# Mutations at the interface of a minibinder and a DUF4251 protein

The target is a DUF4251 domain-containing protein from *Parapedobacter pyrenivorans*.

Target sequence: MTKTMNTMKNLFGLLLLAGGLSCSSNSNRPDDDLPSEAFLLVRGDVSLTATHINAFGASLPGGAGFVASIVGKGESTFPSLNIDIHPFNNETGSHTFTKGSNGHIAINVAANTDGYYTTDEIGAGGTVTITKVYKRGVYSLLAGTFEATLVNPNNDEDIIRISGEFQDTAYPDY

Starting minibinder: SKAEEAIKLVEELAEELKDKQFVVYKAFKRWLKRIKKYYEEGELSDEQVEDIAEVMKKFYEKVK

The two are predicted to dock like this:
Amino acid sequence: MTKTMNTMKNLFGLLLLAGGLSCSSNSNRPDDDLPSEAFLLVRGDVSLTATHINAFGASLPGGAGFVASIVGKGESTFPSLNIDIHPFNNETGSHTFTKGSNGHIAINVAANTDGYYTTDEIGAGGTVTITKVYKRGVYSLLAGTFEATLVNPNNDEDIIRISGEFQDTAYPDY
Amino acid sequence: SKAEEAIKLVEELAEELKDKQFVVYKAFKRWLKRIKKYYEEGELSDEQVEDIAEVMKKFYEKVK
């Protein structure tokens, strides 16, 4: 049986690491045949095993670097995790976030703002370590690990600690 | 301009996420701030802004 039936969670993409191959724009690309083996796992004060992972990114001109934004959620709307990395040069390595950082780690455990926790607060912080960057056909894929202390902006005593990993998260570059 | 119209559309999509997927709403706000800053500084062309906005629209449809 072909692998094409396993692409329900897929994202569009250009060859992001091969900028010299003219992949600065991507519109109307089909999302067929993206990997189906992607997963996101969150452990700690909140647990999540994602069955729905989406990512996107863009190469920003002027040396601003690449930006990746990863969103994963399970079978329900919550919890929902976002990892937003900027700058990002499509390489392995660690990215640390505190209040005022360009990127973040954040999670929703409920619809309202009282269920929102982020590294973009005093007393919060986190690290994403990109452990693998590779290509499959026309897609760029990421794997990584993370850990974070997240703070609710509405109550600075409301703090959660999480860690986890993601694998085969495909993203486009524009 | 078409670039400004594209930004406005994504801003409207972001506001629809506020009560549904607040973490995605916050991510969109960060991306919009980056796009607007680079566009105003001359670091993004109109076409690049439109292309990024189109990616964000497609992403919205997947996560809403």

All structures and binding outcomes here are computed predictions, not measurements.

## The faces of helices 2 and 3

The first variant changes binder Ala27 to Arg in helix 2, where the alanine grazes target Ser69 and Asn82. After this mutation, the binder is predicted to show a large loss in affinity relative to the starting design, which remains the baseline. No reliable bound arrangement emerges, probably because arginine needs more room than this site offers.

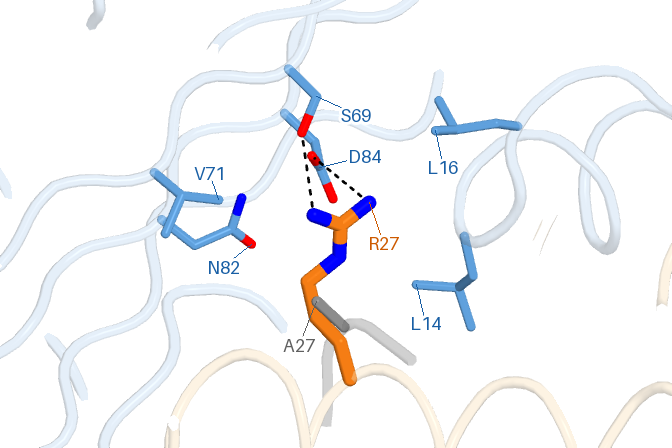
Ala27 to Arg near target Ser69, Asn82 and Asp84, with the old side chain gray, the new one orange and target residues blue. Dashes in these pictures mark polar contacts in a single prediction; the text goes by what most predictions agree on, which may be fewer bonds.

The next variant combines binder Arg34 to Lys and Tyr38 to Ala in helix 2 with Val55 to Met and Lys58 to Leu in helix 3. Arg34 forms a salt bridge with target Asp84, Tyr38 meets target Leu60, Val55 rests on target Phe56 and Tyr174, and Lys58 has no regular partner. The predicted outcome for engagement is a large loss. Met55 keeps the valine's partners, but the binder shifts, Lys34 lacks the salt bridge and Ala38 loses contact, which points to helix 2 without isolating a cause.

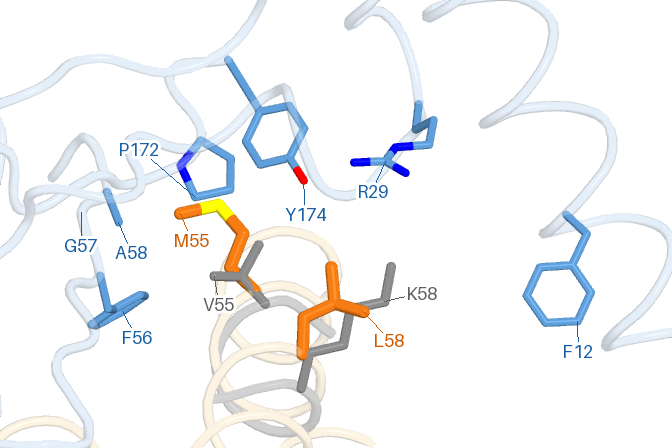
Val55 to Met and Lys58 to Leu, with target Phe56 and Tyr174.

Binder Arg30 to Gln comes with Lys18, Tyr38 and Lys58 each changed to Arg. Arg30 pairs with target Asp120 and hydrogen-bonds to target Ser101, Asn102 and His104, while Lys18, in helix 1, brushes target Ala111. The computed effect on binding is strongly negative. Gln30 only grazes Asp120, and Arg38 leaves target Leu60. Losing the charged network at position 30 plausibly contributes.

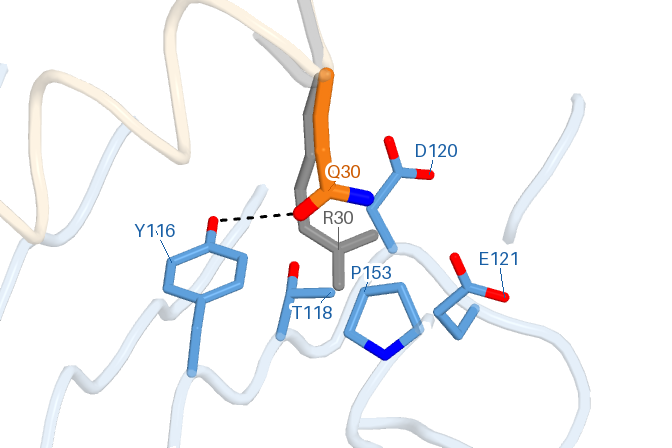
Arg30 to Gln near target Asp120, with the old binder overlaid on the new pose.

Binder Ile52, which lies against target Ala58 from helix 3, changes to Ala. After this mutation, the binder is expected to show much lower affinity than the baseline. It shifts, and Ala52 merely skims target Leu11, suggesting that hydrophobic bulk here helps seat the helix.

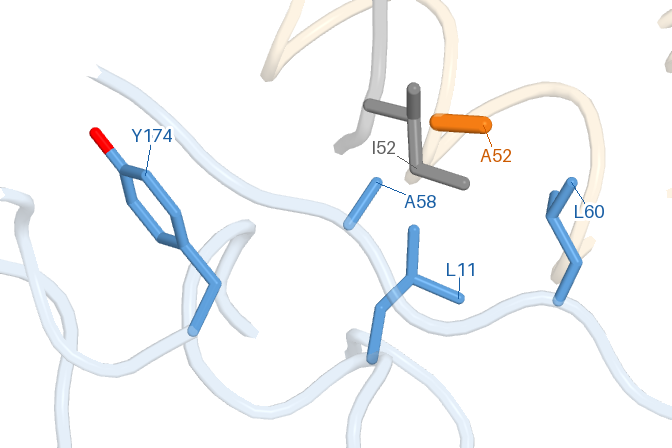
Ile52 to Ala, with target Leu11, Ala58 and Leu60.

Binder Phe22 to Ser alters the start of helix 2, where the ring lies on target Thr113 and Tyr116 and the backbone hydrogen-bonds to target Asn108. The modelled outcome for engagement is a large loss. Ser22 retains only a glancing contact with Asn108. Serine is probably too short to reach Tyr116 and steady the backbone bond.

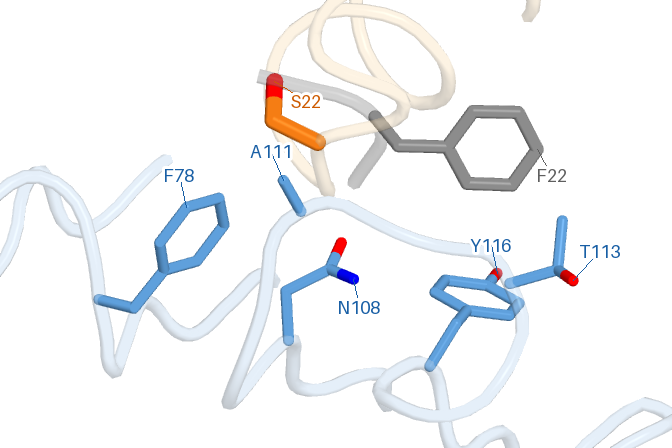
Phe22 to Ser, with target Asn108, Thr113 and Tyr116.

In helix 3, one variant joins binder Asp51 to Gly, Ile52 to Phe, Val55 to Gln and Phe59 to Met. The original residues together cover a patch including target Asn54, Phe56, Ala58 and Tyr174. The predicted effect on binding is neutral, and the baseline stands. In a shifted pose, Gly51 and Gln55 hydrogen-bond to Tyr174 and Phe52 leans on it, while Met59 keeps Asn54 and Phe56. The new contacts may offset those lost, such as Ala58.

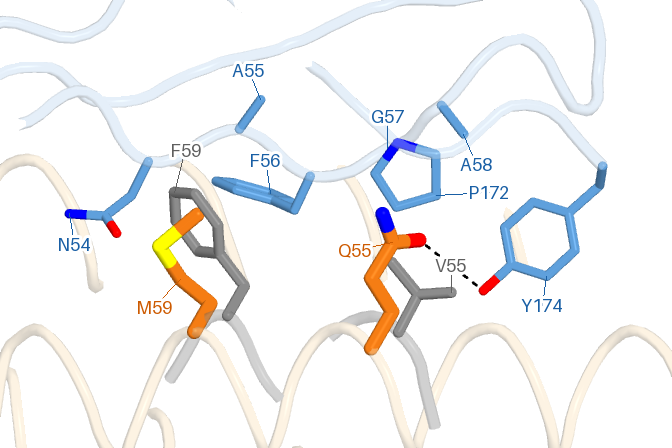
Val55 to Gln and Phe59 to Met, with target Asn54, Phe56 and Tyr174.

## The entry to helix 2

Binder Gln21, a loop residue hydrogen-bonded to target Ser80, changes to Asn. After this mutation, the binder is predicted to lose affinity relative to the baseline. Asn21 keeps the bond and meets target Thr77, but the binder moves, perhaps to accommodate the shorter amide.

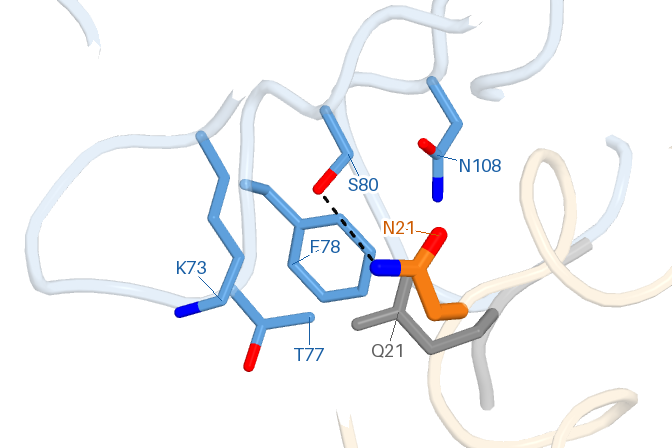
Gln21 to Asn, with target Thr77 and Ser80.

Binder Val23 to Phe enlarges a residue nestled among target Ser80, Asn82, Ala106, Asn108 and Tyr116. The computed outcome for engagement is a large loss. No convincing complex forms, and the likely reason is that the ring overfills this hollow.

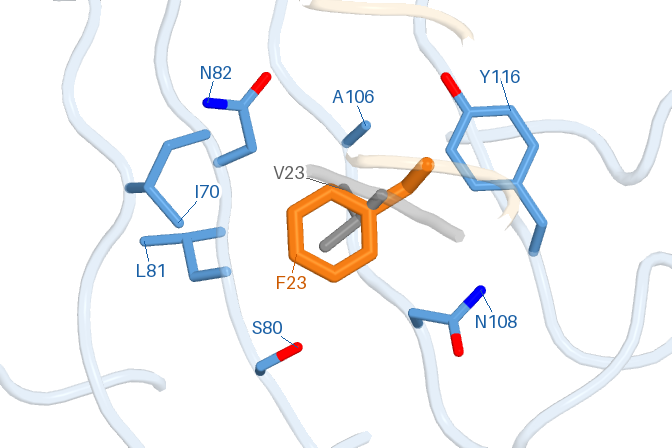
Val23 to Phe, with target Asn82, Ala106 and Tyr116.

## The edge of helix 3

Binder Asp51, in faint contact with target Tyr174, changes to Lys. The predicted effect on binding is positive, and this variant becomes the baseline. Lys51 has no lasting partner, although binder Trp31 gains target Leu60 and Gly65, and binder Arg34 adds a hydrogen bond to target Asn102. The charge reversal may act indirectly, but the local contacts do not explain the gain.

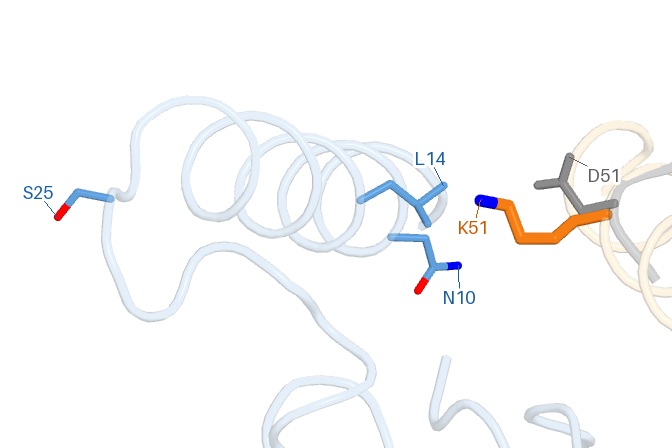
Asp51 to Lys, with target Asn10, Leu14 and Ser25.

## Helix 2 against the target's strands

Binder Val23 to Met, Ala27 to Gln, Arg30 to Asp and Arg34 to Asn are made together. The first two positions lie by target Asn82, and the arginines pair with target Asp120 and Asp84. After these mutations, the binder is expected to show a large loss in affinity. It cannot be placed with confidence. Crowding, lost salt bridges and repulsion between aspartates could all contribute.

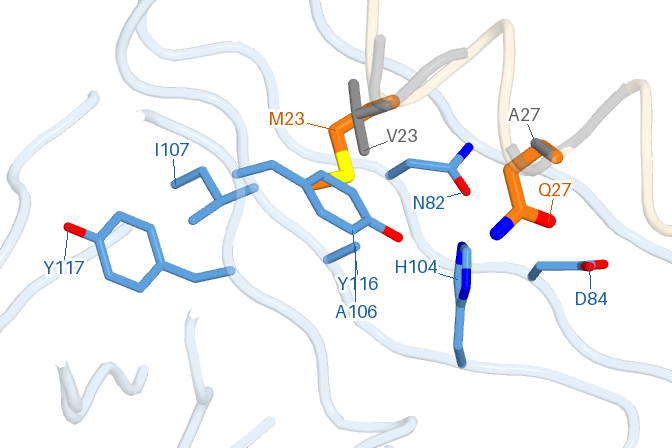
Val23 to Met and Ala27 to Gln, overlaid on the earlier pose near target Asn82, Asp84 and Ala106.

Another variant combines binder Phe22 to Lys, Val23 to Ala, Val24 to His and Val55 to Ile. Phe22 and Val23 share target Asn108 and Tyr116, Val24 brushes target Ser69, and Val55 meets target Phe56 and Tyr174. The predicted outcome for engagement is an improvement, and all four mutations enter the baseline. His24 hydrogen-bonds to target Ser80 and Asn82, Lys22 and Ala23 preserve the Asn108 backbone bonds and Tyr116 packing, and Ile55 stays on Phe56. The smaller alanine may let histidine reach its polar partners, though no mutation can be credited alone.

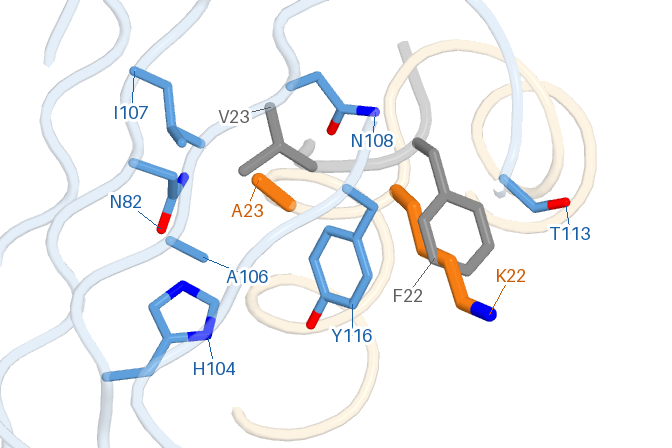
Val23 to Ala and Phe22 to Lys, with target Ala106, Asn108 and Tyr116.

Binder Gln21 to Asn recurs on this baseline, where the glutamine rests on target Phe78. The modelled effect on binding is strongly negative. No dependable pose results, again consistent with a need for glutamine's extra reach.

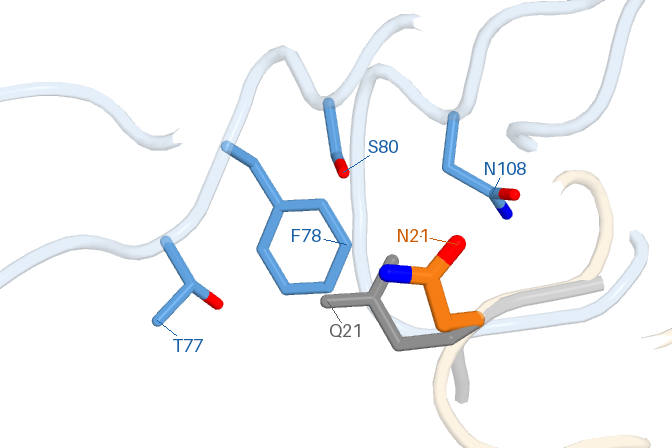
Gln21 to Asn, overlaid on the earlier pose near target Phe78 and Ser80.

## Helix ends and connecting loops

Binder Val63 to Ile alters the end of helix 3, which now lacks persistent target contact. After this mutation, the binder is predicted to show parity in affinity with the baseline, so valine stays. Ile63 only skims target Val71, probably too lightly to matter.

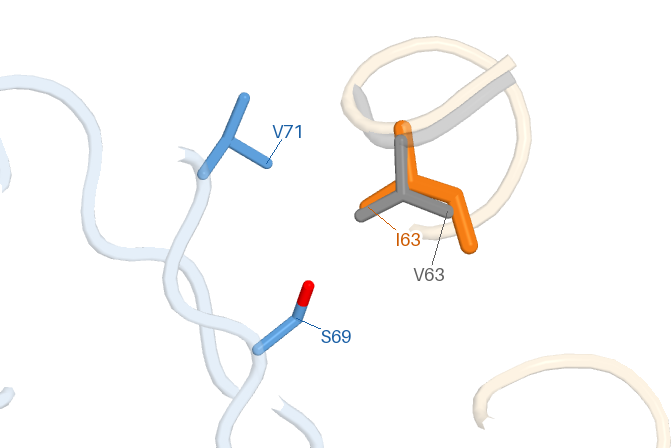
Val63 to Ile near target Ser69 and Val71, with the old binder overlaid on the new pose.

Binder Ile35, in helix 2 and also without a regular target partner, changes to Glu. The computed outcome for engagement is a large loss, with no reliable complex. Interface contacts do not explain this, but the charge may disturb the binder's own hydrophobic packing.

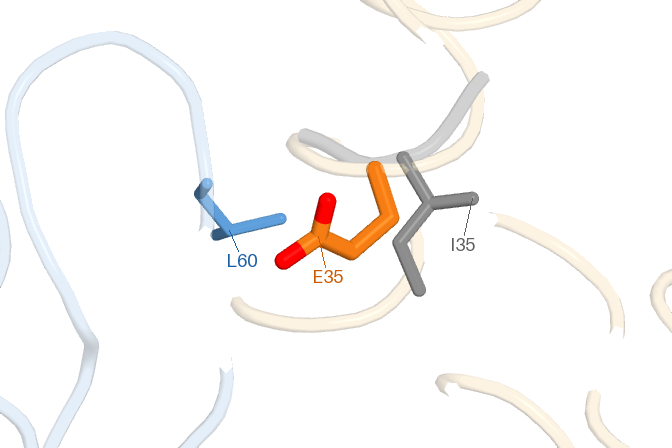
Ile35 to Glu, overlaid on the earlier pose near target Leu60.

Binder Asp19 to Thr and Glu43 to Asp, in loops, accompany Phe59 to Tyr and Lys62 to Ser in helix 3. Asp19 brushes the target loop around Asn112, Glu43 meets target Pro61, Phe59 covers target Phe56 and Ser69, and Lys62 lies on target Asn54. The predicted effect on binding is strongly negative. The loop contacts persist and Tyr59 hydrogen-bonds to target Asn82, but binder His24 loses that partner and binder Arg34 loses its salt bridge. The new hydroxyl may compete with the histidine.

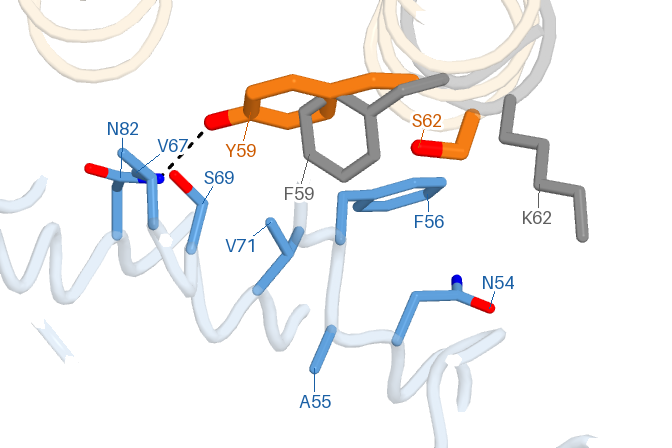
Phe59 to Tyr and Lys62 to Ser, with target Asn54, Phe56 and Asn82.

Binder Gln21 to Ala, Arg34 to Gln, Glu43 to Lys and Lys62 to Leu replace partners of target Phe78, Asp84, Pro61 and Asn54, respectively. After these mutations, the binder is expected to show a large loss in affinity. It shifts, Leu62 moves onto target His52 and Lys73, and the other three make only faint contacts. The missing Arg34 salt bridge is a plausible contributor.

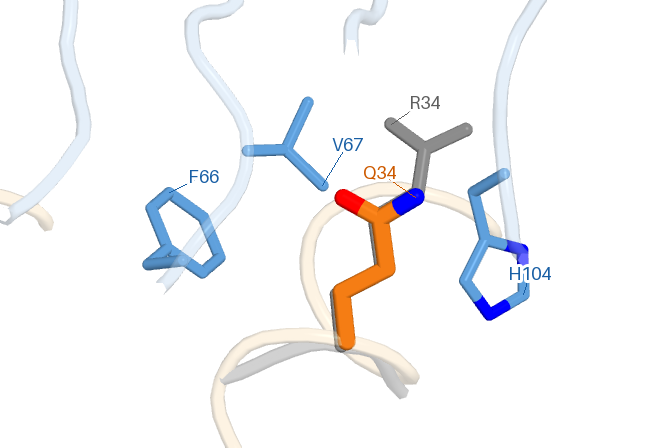
Arg34 to Gln near target Val67 and His104, with the old binder overlaid on the new pose.

## The interface as a whole

The best design carries Phe22 to Lys, Val23 to Ala, Val24 to His, Asp51 to Lys and Val55 to Ile. It is predicted to bind far better than the start, with a confidently modelled interface.

Final sequence: SKAEEAIKLVEELAEELKDKQKAHYKAFKRWLKRIKKYYEEGELSDEQVEKIAEIMKKFYEKVK

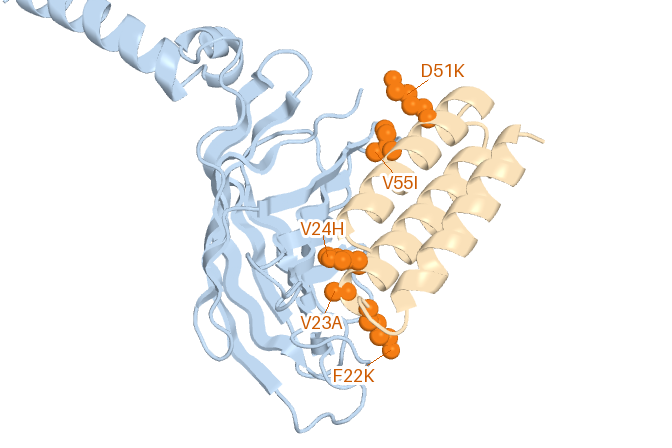
The final complex, with the target pale blue, the binder pale orange and mutated side chains as orange spheres.

The predictions favor an interface carried by binder helix 2. At its entry they prefer Gln21, a side chain at 22 long enough to reach target Tyr116, small residues at 23 and 27, and backbone hydrogen bonds to target Asn108. His24, tested only alongside other mutations, complements target Ser80 and Asn82. Farther along, binder Arg30 and Arg34 pair with target Asp120 and Asp84, while binder Trp31, never mutated, covers target Phe56, Ala58 and Val67.

In helix 3, the favored design has Lys51 at the edge and hydrophobic residues at 52, 55 and 59 over target Ala58 and Phe56, although this patch tolerates some combined change. The predictions disfavor bulk at binder positions 23 and 27, short side chains at 21, 22 and 52, glutamate at 35, and every tested combination that replaces Arg30 or Arg34.